Researcher: The target is a heavy-metal-associated domain-containing protein from Thermaceae, possibly just one domain of it: MIRHEEPFGYLAQDHKPLDLKVLWASSTARLAVRGIGCVNCEARVHNALLALDGVSLVKVFRWEKIALVAFDSARLTPDRLVAAVHSAVNEPSRCYQAEVTEVRPARETLKIVGGEVQWCWPNSTPQESQEVWS

The starting binder is an antibody Fv, numbered sequentially along each chain: VH: EVQLVQSGAELKKPGESLKISCKASGYSLTYDSMVWVRQMPGEGLEWMGSISLRYGDARYSLSFEGRVTFSVDKSTTTAYLQWSSLKVSDSAIYYCARDPYSGSLEFYLGPWGQGTLVTVSS VL: DIVMTQSPSSLSASVGDRVTITCRASQSIYGFLNWYQQKPGKAPKVLIYAADSLKSGIPSRFSGSGSGSHFTLTISSLQPEDFATYYCQEWLTGPPLTFGQGTKVEIK

How does it sit?

Modeller: Every structure and outcome here is a prediction, with no measured affinity behind it. Heavy Tyr55 and Asp57 meet a target strand around Arg104. In the adjoining target helix, Arg107 pairs with heavy Asp99, and Glu108 with heavy Ser33 and Arg59. Heavy Phe107 and light Tyr30, Phe32 and Leu92 cover a hydrophobic patch around target Leu20 and Trp24.

Researcher: What does heavy S33R/D57H/R59K do?

Modeller: It is predicted to bind far worse, with no reliable pose. In the parent, meaning the best design so far, heavy Ser33 hydrogen-bonds to target Glu108, while heavy Asp57 and Arg59 form salt bridges with Arg104 and Glu108. Disturbing all three probably breaks that network.

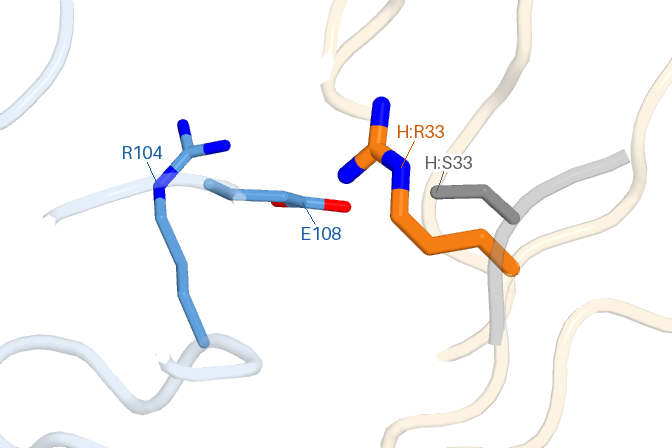
Heavy S33R near target Arg104 and Glu108, with the old side chain gray, the new one orange and target residues blue. The close-ups each come from a single predicted structure, whose polar contacts are dashed; the text goes by what most predictions agree on, which may be fewer bonds.

Researcher: And heavy Y55R?

Modeller: This is expected to reduce affinity, and its pose is uncertain. The tyrosine lies against target Glu102 and Arg104 and hydrogen-bonds to the Val103 backbone. Arginine lacks the ring and may be repelled by Arg104.

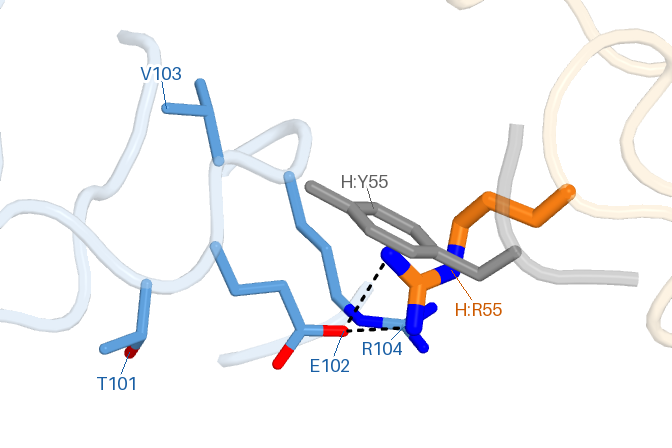
Heavy Y55R beside target Glu102, Val103 and Arg104.

Researcher: Heavy D57Y/Y101R?

Modeller: The pair is predicted to bind much worse, and no dependable pose emerges. It removes the acid that pairs with target Arg104, along with a tyrosine touching Ser27, Arg104 and Pro105. Adding positive charge there may compound the loss.

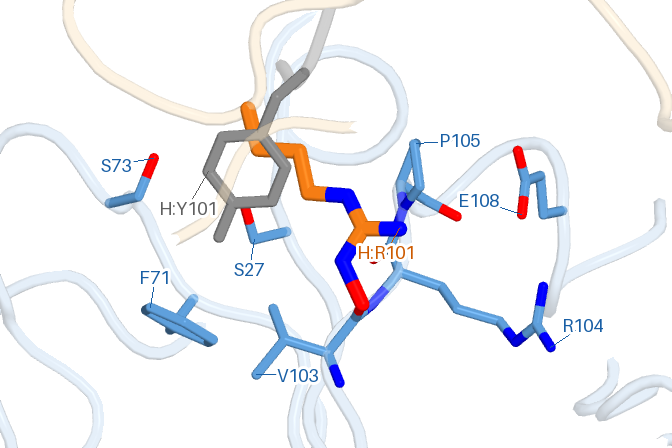
Heavy Y101R among target Ser27, Arg104 and Pro105.

Researcher: What about heavy Y101G?

Modeller: That is expected to enhance affinity, so it becomes the parent. The tyrosine's contacts go, but the glycine backbone hydrogen-bonds to target Arg107, and heavy Ser102 takes over the bond to target Ser27. Shedding the ring seems to let the loop settle differently.

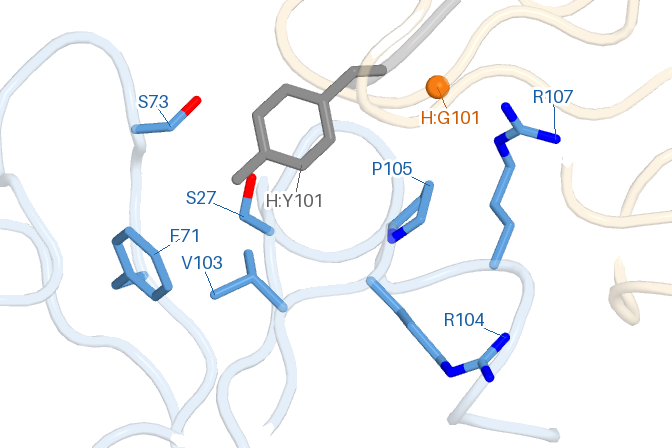
Heavy Y101G near target Ser27, Pro105 and Arg107.

Researcher: Light W91F/L97E?

Modeller: This design is predicted to bind better, and both substitutions carry forward. Phenylalanine rests against target Arg107 as tryptophan does, light 97 has no persistent contact before or after, and heavy Gly101 loses its hydrogen bond. These contacts don't explain the gain, though an acid near Arg107 could help electrostatically.

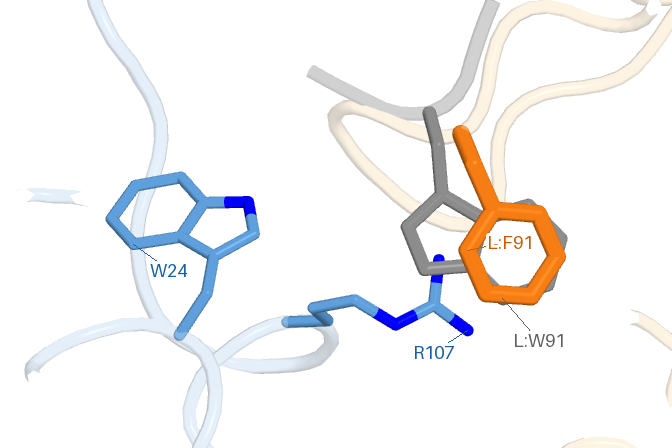
Light W91F with target Trp24 and Arg107.

Researcher: How does heavy Y55D fare?

Modeller: It is predicted to bind worse. Aspartate only grazes target Arg104, giving up the ring's packing and the Val103 bond, and heavy Ser33 lets go of Glu108. With both charges unfavorable here, the tyrosine's shape and hydroxyl seem to be what count.

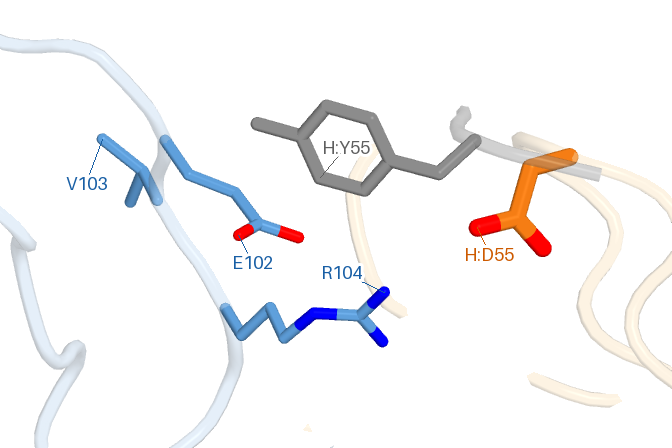
Heavy Y55D beside target Glu102, Val103 and Arg104.

Researcher: And heavy D57Y alone?

Modeller: It is expected to reduce affinity sharply. The pose shifts, and tyrosine touches target Glu102, Arg104 and Ser124 through Pro126. That broader contact apparently cannot replace the salt bridge to Arg104.

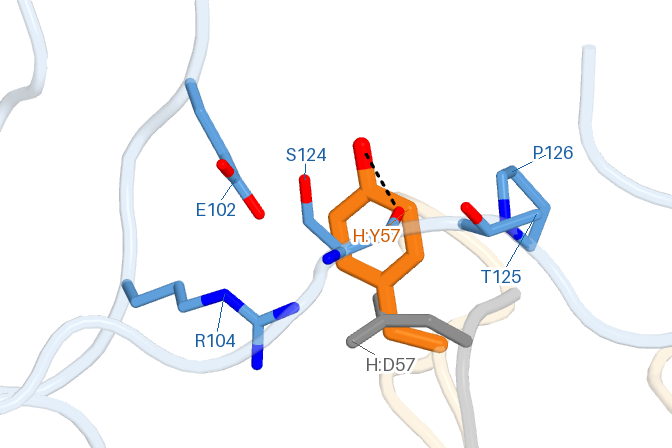
Heavy D57Y near target Glu102, Arg104 and Ser124 through Pro126, with the old binder overlaid on the new pose.

Researcher: What happens with heavy Y31G/S104T/F107L?

Modeller: The combination is predicted to bind better and becomes the parent. Heavy 31 loses its packing with target Val103, and heavy 104 still just brushes Ala25. Leucine keeps phenylalanine's contact with target Trp24, but not those with Ala25 and Arg107. Heavy Ser102 gains target Ser26, while heavy Leu105 loosens from Lys21. With contacts mostly lost, the reason for the gain is unclear.

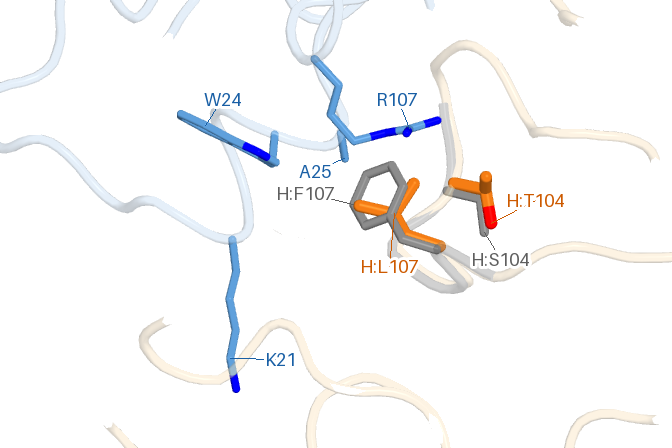
Heavy F107L and S104T near target Trp24, Ala25 and Arg107.

Researcher: Heavy D57Q/L107V?

Modeller: Expect this to reduce affinity greatly. Glutamine's backbone hydrogen-bonds to target Arg104, but the salt bridge is gone, and the shorter valine hardly reaches Trp24. Heavy Ser33 and Tyr55 lose their hydrogen bonds, and heavy Asp99 sits near the like-charged target Glu108. Either substitution could contribute.

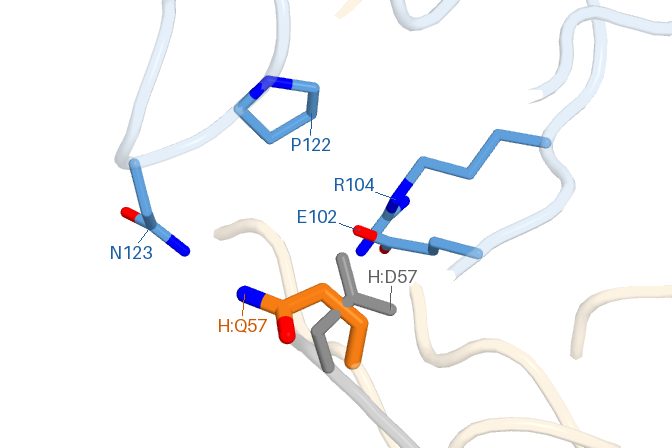
Heavy D57Q near target Glu102 and Arg104, with the old binder overlaid on the new pose.

Researcher: What of heavy S52P/P100K with light G94P?

Modeller: Together they are expected to enhance affinity, and all three are kept. Light Pro94 packs against target Arg107, which glycine only skims, and light Thr93 gains Trp24. Heavy Pro52 makes little contact, Lys100 loses the old backbone bond to Arg107, and Ser102 shifts its packing to target Pro105. Proline may firm up the light loop, but its share isn't isolated.

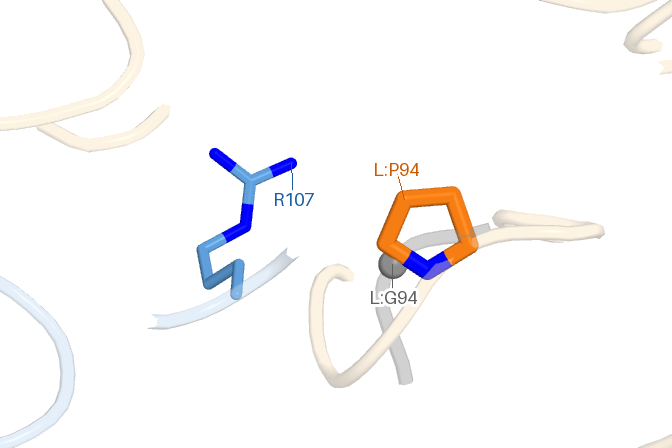
Light G94P beside target Arg107.

Researcher: Heavy P52H/S102D?

Modeller: That pair is predicted to bind worse. Histidine makes only glancing contacts. Aspartate keeps the hydrogen bond to target Ser27 but leaves Pro105, and heavy Arg59 loses target Pro122. The lost packing, or the cost of partly burying a charge, may be responsible.

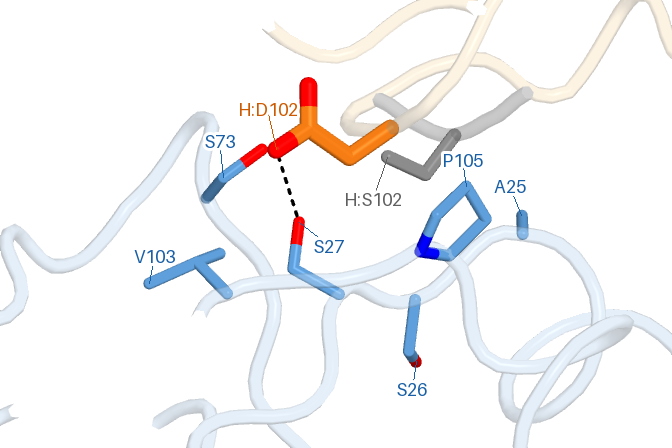
Heavy S102D near target Ser27 and Pro105.

Researcher: Heavy L107T with light F32S/T93I?

Modeller: These are predicted to bind far worse, without a trustworthy pose. All three parent residues touch target Trp24, and light Phe32 also covers Leu20 and Lys21. Small polar side chains at heavy 107 and light 32 probably leave that patch poorly covered.

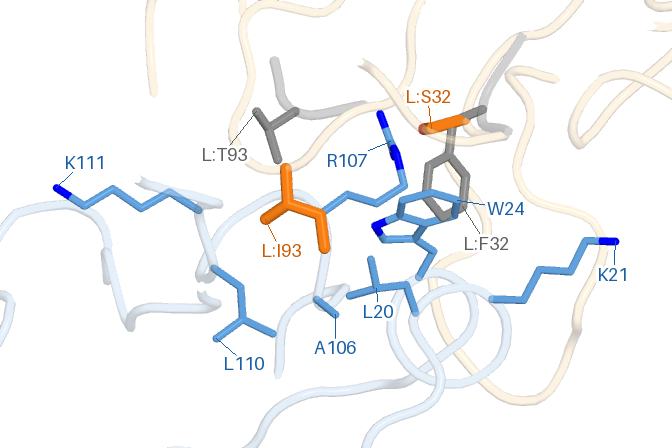
Light T93I and F32S around target Leu20, Lys21 and Trp24.

Researcher: And heavy G101Y with light F91W/E97L?

Modeller: Restoring these starting residues is expected to reduce affinity substantially. Tyrosine regains target Ser27, Arg104 and Pro105, and tryptophan still meets Arg107. However, leucine removes the salt bridge that light Glu97 makes with Arg107 in the current parent. The pose also shifts, breaking heavy Asp57's bridge to Arg104. Losing both pairs likely outweighs the added packing.

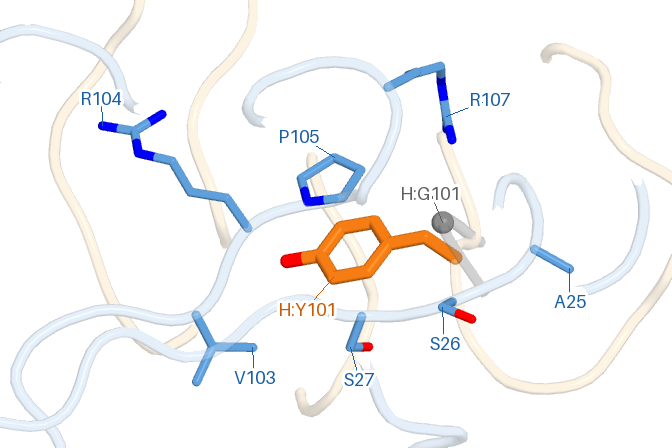
Heavy G101Y near target Ser27, Arg104 and Pro105, with the old binder overlaid on the new pose.

Researcher: What about heavy G101M with light F91Q/T93Y?

Modeller: This trial is predicted to bind much worse, despite new contacts. Methionine reaches target Pro105, Arg107 and Glu108, and tyrosine adds Lys111 and a bond to the Ile112 backbone. Glutamine still touches Arg107, though without an aromatic face. Heavy Leu107 slips off target Trp24 and heavy Arg59 off Pro122, so the added bulk may displace better packing.

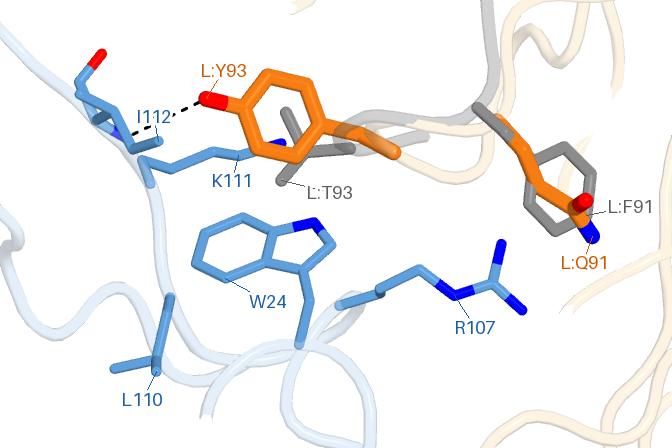
Light T93Y and F91Q with target Trp24, Arg107, Lys111 and Ile112.

Researcher: Heavy D57W/L105I with light T93M?

Modeller: They are expected to reduce affinity markedly. Tryptophan lies against target Glu102 and bonds to Arg104 through its backbone, but cannot form the salt bridge. Isoleucine loses faint contacts with target Lys21 and Ala25, and methionine leaves Trp24. The pose moves, costing heavy Tyr55 its Val103 bond. Losing the acid is again a likely contributor.

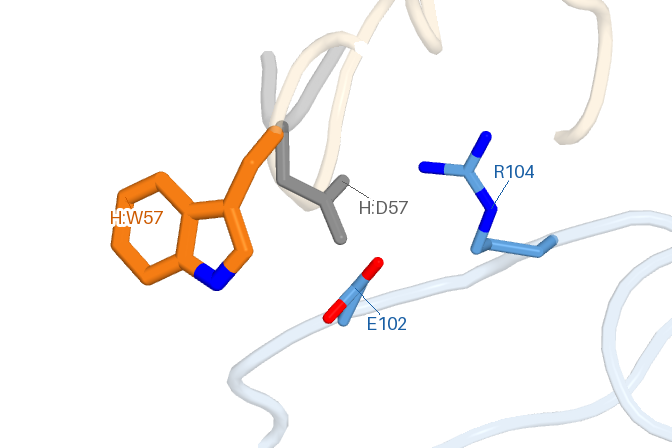
Heavy D57W beside target Glu102 and Arg104, with the old binder overlaid on the new pose.

Researcher: Which design comes out best overall?

Modeller: The one carrying heavy Y31G/S52P/P100K/Y101G/S104T/F107L and light W91F/G94P/L97E. It is predicted to bind far better than the start, with a confidently modelled interface: VH: EVQLVQSGAELKKPGESLKISCKASGYSLTGDSMVWVRQMPGEGLEWMGSIPLRYGDARYSLSFEGRVTFSVDKSTTTAYLQWSSLKVSDSAIYYCARDKGSGTLELYLGPWGQGTLVTVSS VL: DIVMTQSPSSLSASVGDRVTITCRASQSIYGFLNWYQQKPGKAPKVLIYAADSLKSGIPSRFSGSGSGSHFTLTISSLQPEDFATYYCQEFLTPPPETFGQGTKVEIK

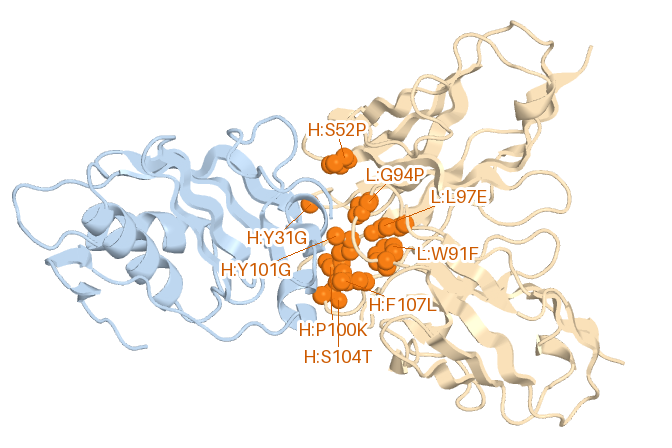
The final complex, with the target pale blue, the binder pale orange and side chains that differ from the start as orange spheres.

Researcher: So what does this target want?

Modeller: The predictions favor matched charges: heavy Asp57 for target Arg104, heavy Asp99 and light Glu97 for Arg107, and heavy Arg59, supported by Ser33, for Glu108. They favor tyrosine at heavy 55 along the target strand, and light Phe91 and Pro94 against Arg107. Target Leu20 and Trp24 suit hydrophobic cover from heavy Leu107 and light Tyr30, Phe32 and Leu92, with light Thr93 alongside. Small residues suit heavy 101 and 102, where serine bonds to target Ser27.

They disfavor replacing heavy Asp57, putting a charge at heavy 55, bulk at heavy 101 and thinning the cover over Trp24, although several of these lessons rest on combined substitutions. Extra contacts alone do not make a design predicted to bind better.